# Reshaping a minibinder for ribonuclease K6

Our target was ribonuclease K6, an RNase A family member from the squirrel monkey, Saimiri sciureus. The site spanned helices, strands and loops, mixing basic side chains with nonpolar patches.

Target sequence: IPKHLTKARWFEIQHIRPSPLQCNRAMNGINNYTQHCKPQNTFLHDSFQNVAAVCDLLSITCKNGYHNCHQSLKPVNMTDCRLTSGSYPQCRYSTAAQYKLFIIACEPPQKSDPPYNLVPVHLDSIL

Starting 65-residue minibinder: MLSAAERRRIIREAMRVIRATPNAYRRDEIFYEYWYAYEDAGEKALFFEFLAEYEAEFGLPDSYT

Here is the predicted structure of the unmutated complex.
């Protein structure tokens, strides 16, 4: 996690884009933090508020065996960005639209996070 | 520039470490550690071959933070 960012803020930077996007441009906001070409990234086309509301749904088991995961009730539009060529700073991505369910891991907010009961911190899986 | 045989050997060793790791989020983290090292070394073919092998066995390494 980049210095001075909360887990939820980093989740938002990586995975929340309310509108459809071009991957080559959108991935700059992630890759500039890490100074590397991220190999794959999923952007959910919804608000942070709507995604965070999924944290209030029934808890399920995450891929890592913890029990702080929650599945979305309905599919959402999302974009799958996949590295096709280049190395940082010249990262080139394919763009694929998807309409799928997602599972997120949620934790209590850190001090600077929005005052929700729980906030998203990882994208666990796409269904 | 690495030969195909050298790339397969490197990927095989990285995958051995990853397979020995039971925690799925930790596996994604280890994938990214190797990925970043390969990028720093300038080994482009190694990137895509490694990602393909990881994804085939474990799915997308999207949980890395």
């Amino acid at each position: 996690i980049p210095k001075h960012l909360t887990k939820a803020r980093w989740f938002e930077i990586q995975h929340i884009r309310p509108s459809p996007l071009q991957c080559n441009r959108a991935m700059n906001g992630i890759n500039n933090y890490t100074q590397h070409c991220k190999p794959q990234n999923t952007f959910l086309h919804d608000s942070f508020q709507n995604v965070a509301a999924v944290c209030d749904l029934l808890s399920i088991t995450c891929k890592n065996g913890y029990h702080n995961c929650h599945q979305s009730l309905k599919p959402v539009n999302m974009t799958d960005c996949r590295l096709t060529s280049g190395s940082y700073p010249q990262c080139r991505y394919s763009t694929a639209a998807q309409y799928k369910l997602f599972i997120i891991a949620c934790e209590p907010p850190q001090k600077s996070d929005p005052p929700y009961n729980l906030v998203p911190v990882h994208l666990d899986s796409i269904l | 520039m690495l030969s195909a045989a050298e790339r397969r050997r490197i990927i095989r060793e990285a995958m051995r470490v990853i397979r020995a790791t039971p925690n799925a989020y930790r596996r994604d983290e280890i994938f990214y550690e190797y990925w970043y090292a390969y990028e720093d070394a300038g080994e482009k073919a190694l990137f895509f071959e490694f990602l393909a092998e990881y994804e085939a066995e474990f799915g997308l390494p999207d949980s890395y933070t």

Keep in mind that every structure and outcome here was computed, and none was measured. In each trial, a script made replacements in the best design so far. Replaced residues always belonged to the binder, and the partners they touched to the target.

## F48T+D62S

We began with F48, which lay against target L83, T84 and S85, and D62, which formed a salt bridge with K38 and hydrogen bonds with T42. With F48T+D62S, predicted binding came out weaker than for the starting design. T48 only grazed L83, and S62 bonded to the L123 backbone instead. Lost packing, lost charge or both could have been responsible.

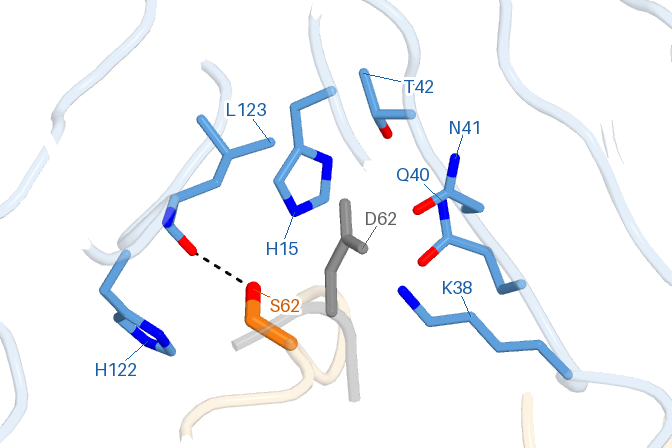
Here is D62S near target K38, T42 and L123, with the old side chain gray, the new one orange and target residues blue. Here and below, any dashes link polar atoms that lie close in one sampled model; a bond that most other predictions lack is treated as absent in the text.

## F31A+Y36V

In the binder's second helix, F31 touched target P39 and Y36 touched H36. Adding F31A+Y36V was predicted to tighten binding, and both were kept. A31 had no lasting partner, while V36 still met H36. Neither ring seemed essential, though the contacts did not explain the gain.

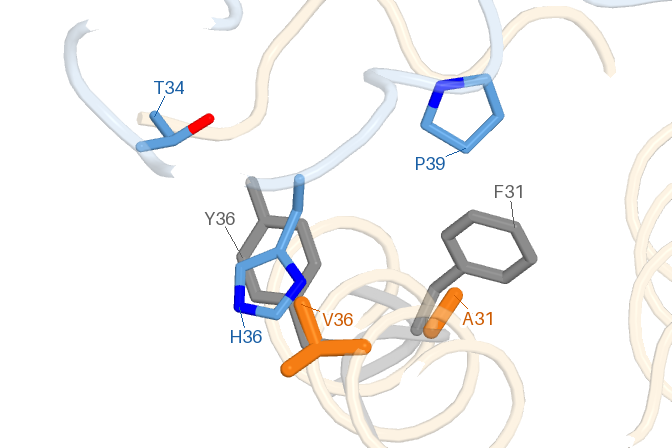
Y36V and F31A appear beside target T34, H36 and P39.

## F48N+L51V

In the third helix, F48 covered target L83 through S85, and L51 rested on P39. The F48N+L51V change seemed to hurt modelled binding badly. V51 still reached P39, but N48 held nothing steadily, suggesting that a short polar group suited this patch poorly.

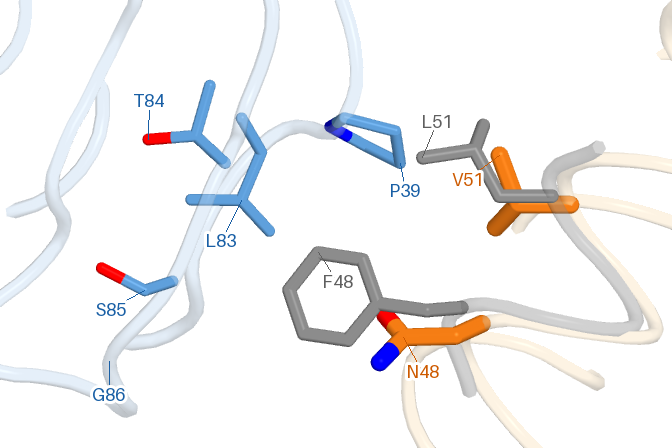
F48N and L51V are shown with target P39 and L83 through G86.

## E39T+F47W

E39 hydrogen-bonded to target H36 and the backbones of C37 and Y88, while F47 touched L83. Predicted binding with E39T+F47W worsened sharply. T39 merely touched L83, and W47 spread over L83 through S85. Threonine probably lacked the reach and charge to maintain glutamate's bonds.

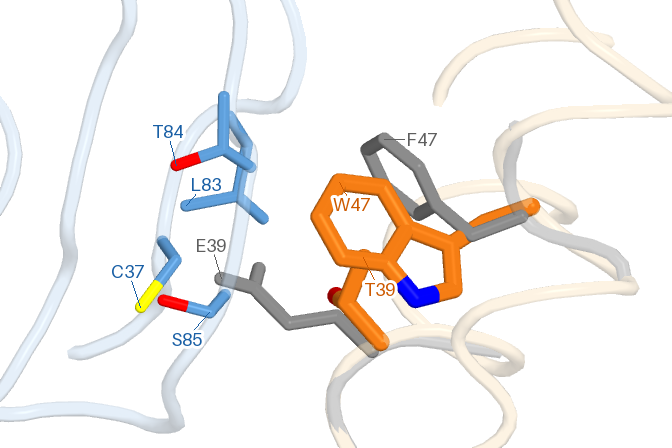
E39T and F47W appear near target C37 and L83, with the old binder laid onto the new pose.

## F47V+P61Q

F47 leaned on target L83, and P61, in the binder's tail, on Q40. With F47V+P61Q, computed binding came out slightly weaker than for the best design so far. V47 lost steady contact, while Q61 found S125 and I126, perhaps partly compensating.

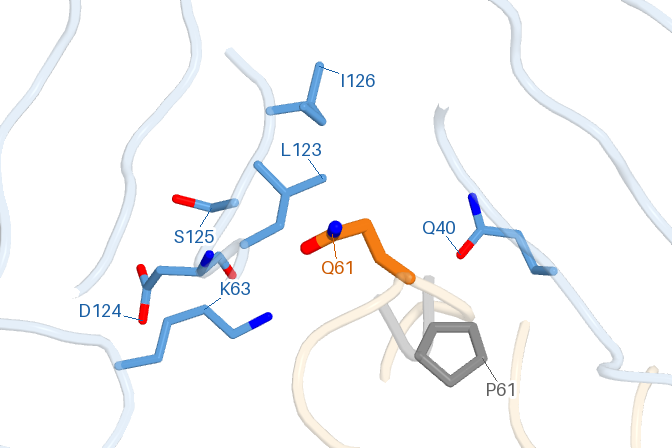
Here is P61Q with target Q40, S125 and I126.

## D28I+D40S

D28 only brushed target K63, as D40 did H36. Adding D28I+D40S was expected to make binding much weaker. I28 had no stable partner, and S40 still skimmed H36. These contacts explained little, although removing acids may have reduced attraction to a basic surface.

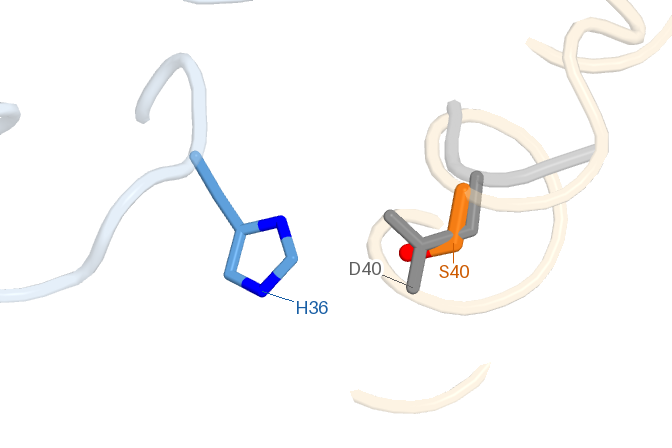
D40S is shown beside target H36.

## F48M+S63D

F48 sat on target L83 through S85, and the backbone of S63 bonded to H122. The F48M+S63D change seemed to help predicted binding slightly, and was carried forward. M48 retained L83 and T84, while D63 hydrogen-bonded to Q14, H15 and the L123 backbone. Methionine plausibly preserved nonpolar packing as aspartate added polar bonds, but neither was tested alone.

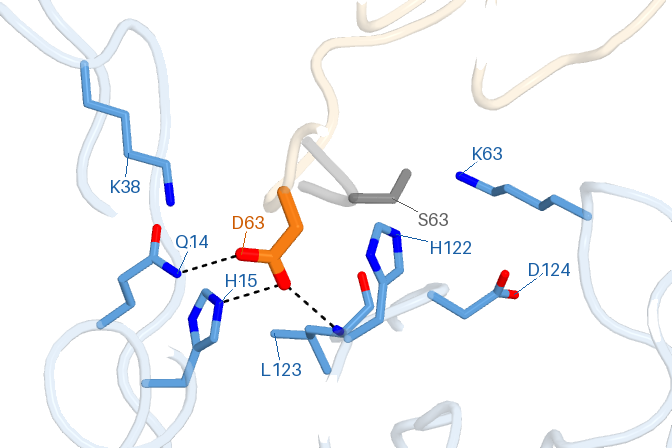
S63D appears among target Q14, H15, H122 and L123.

## W35A+E39R

W35 rested on target P39, and E39 bonded to H36, C37 and Y88. Modelled binding with W35A+E39R worsened greatly. The binder could not be placed reliably, so we had no new contacts to read. Arginine cannot accept hydrogen bonds as glutamate does, and losing tryptophan's bulk may have compounded that.

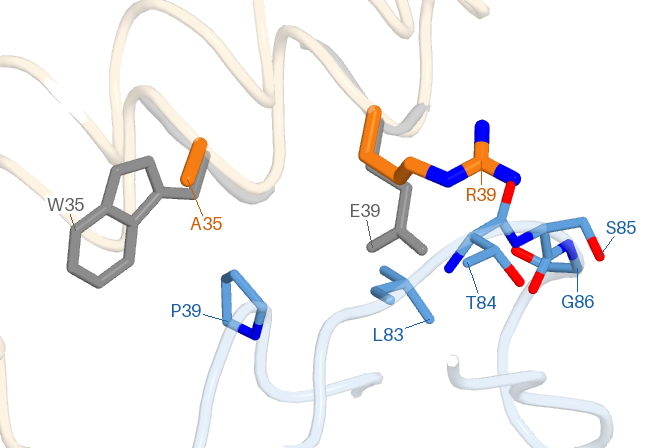
E39R and W35A appear near target P39 and L83, with the old binder laid onto the new pose.

## V36R+E39R

V36 touched target H36, which E39 also engaged along with C37 and Y88. With V36R+E39R, predicted binding came out far weaker than for the best design so far. Again, no dependable arrangement emerged. Added positive charge may have been repelled by this basic site.

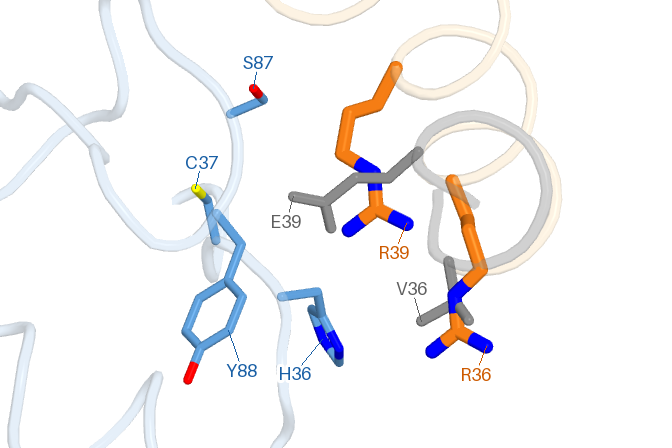
Here are E39R and V36R with target H36, C37, S87 and Y88.

## Y25Q+V36F

Y25 nestled against target K63, N64 and H122 and hydrogen-bonded to D124, while V36 met H36. Adding Y25Q+V36F was predicted to weaken binding greatly. The binder shifted, with Q25 holding only N64 and F36 still on H36. Glutamine probably could not supply tyrosine's broad surface.

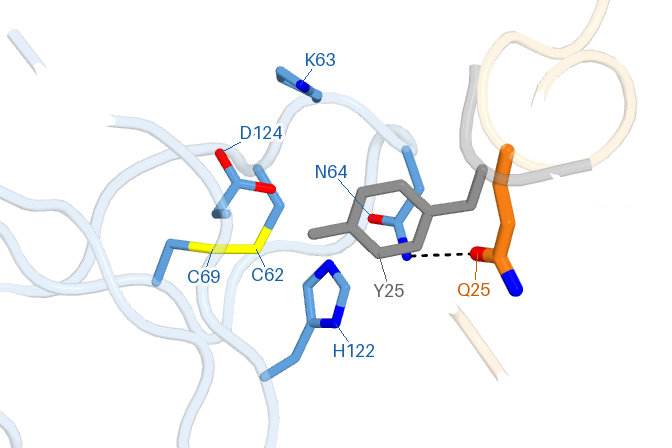
Y25Q is shown among target K63, N64, H122 and D124.

## F47Y+L51A

Back in the third helix, F47 contacted target L83 and L51 contacted P39. The F47Y+L51A change seemed to hurt computed binding severely. A51 lost its hold, Y47 turned to P39, and binder M48 left L83. Shrinking the leucine may have unsettled this nonpolar cluster.

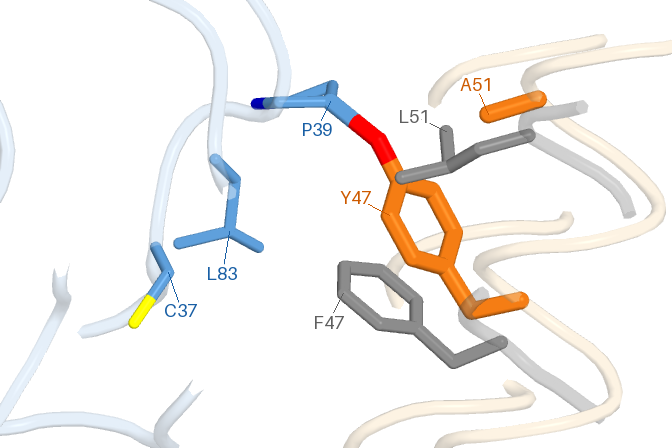
F47Y and L51A appear with target C37, P39 and L83.

## V36Y+Y64L

V36 lay against target H36, and Y64 against K38. Predicted binding with V36Y+Y64L improved, and both were retained. The restored Y36 still met H36, while L64 touched W10 and K38 and bonded through its backbone to W10 and Q14. Leucine may have seated the tail better, though the replacements' contributions could not be separated.

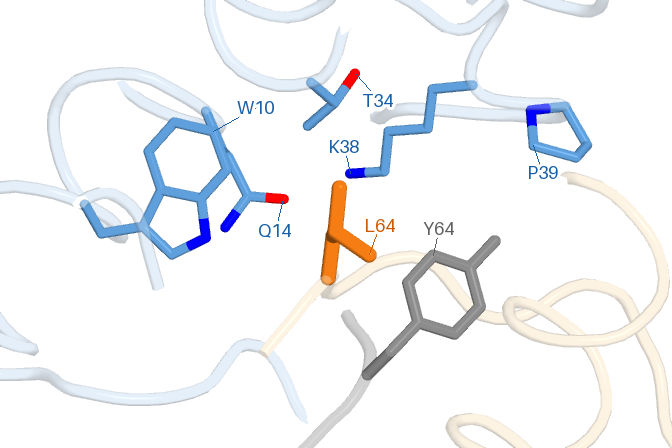
Here is Y64L beside target W10, Q14 and K38.

## Y25D+T65R

Y25 engaged target N64, H122 and D124, while T65 hardly reached I1, W10 and H122. With Y25D+T65R, modelled binding came out far weaker than for the best design so far. The binder moved, D25 kept only N64, and R65 touched H122 and formed a salt bridge with D124. That bridge apparently could not make up for the ring.

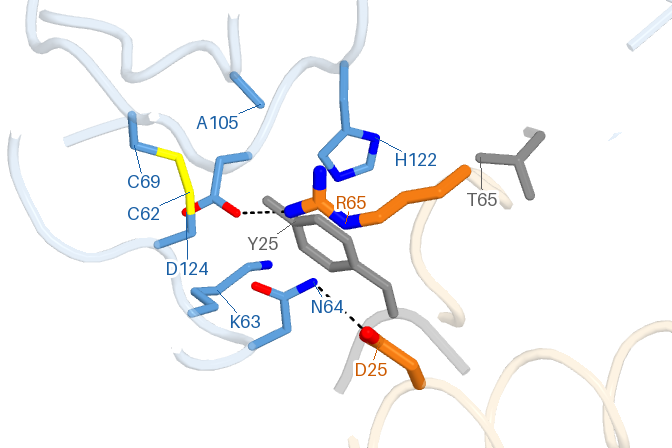
Y25D and T65R are shown with target N64, H122 and D124.

## Y25H+E39R

Y25 hydrogen-bonded to target D124, and E39 to the C37 and Y88 backbones. Adding Y25H+E39R was expected to make binding much weaker. The binder's placement became uncertain, as in every trial containing E39R, so we learned little about histidine itself.

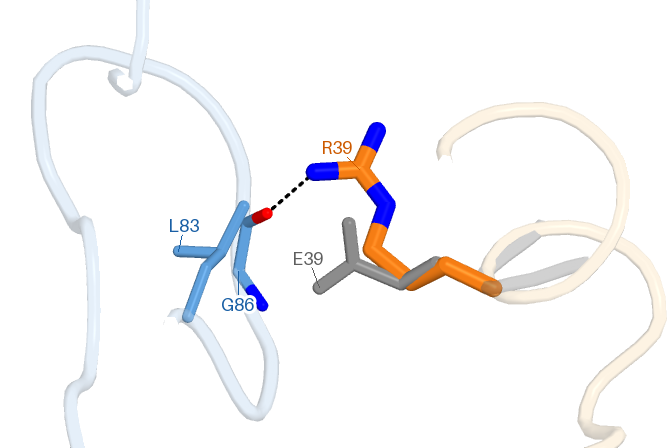
E39R appears near target L83 and G86, with the old binder laid onto the new pose.

## Y25D+E43Q

Y25 spanned target N64, H122 and D124, whereas E43, in a binder loop, had no regular partner. The Y25D+E43Q change seemed to hurt predicted binding greatly. D25 held only N64, and Q43 remained unengaged. The missing tyrosine was the likelier cause, although losing E43's charge could have mattered.

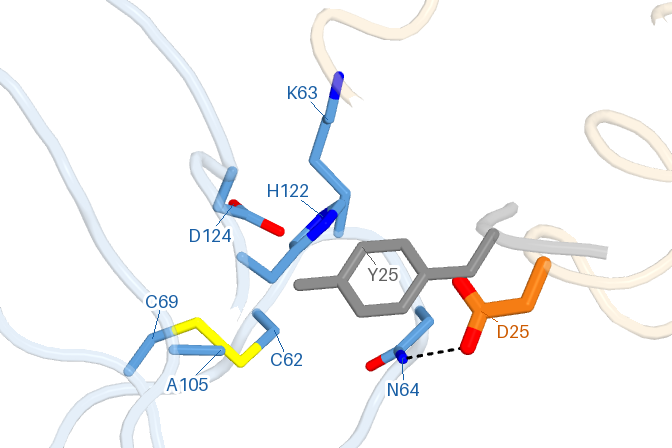
Here is Y25D among target K63, N64, H122 and D124.

## What the predictions favored

The best design overall came from the V36Y+Y64L trial, and its predicted binding was far better than the starting design's. With position 36 back to tyrosine, its net replacements were F31A+F48M+S63D+Y64L.

Final sequence: MLSAAERRRIIREAMRVIRATPNAYRRDEIAYEYWYAYEDAGEKALFMEFLAEYEAEFGLPDDLT

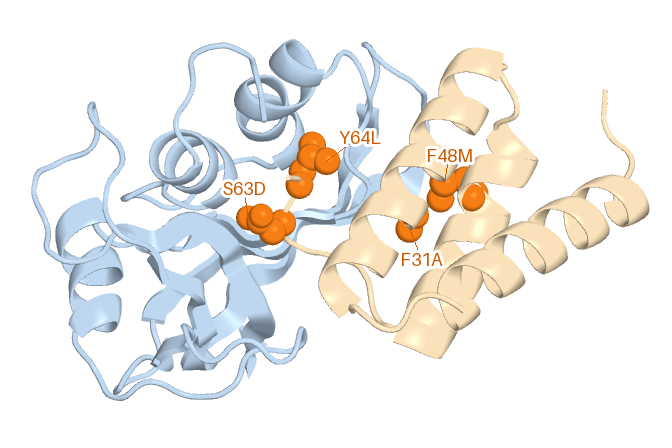
The whole final complex shows the target in pale blue, the binder in pale orange and side chains differing from the start as orange spheres.

So what did this target want? Because replacements came in pairs, our answers remain inferences. The predictions favored two anchors on the binder's second helix: tyrosine at 25, spanning target N64, H122 and D124, and glutamate at 39, reaching the target's C37 and Y88 backbones.

They also favored sizeable nonpolar side chains at binder positions 47, 48 and 51, facing target L83, T84 and P39. In the binder's tail, they preferred aspartates at 62 and 63, bonding around target T42, H15 and H122, and leucine at 64 against target W10. Binder position 31 needed no ring, and 36 accepted valine or tyrosine.

The predictions argued against small or polar substitutes in the nonpolar cluster, against stripping acids from the binder's second helix, and most consistently against giving up its Y25 or putting arginine at 39.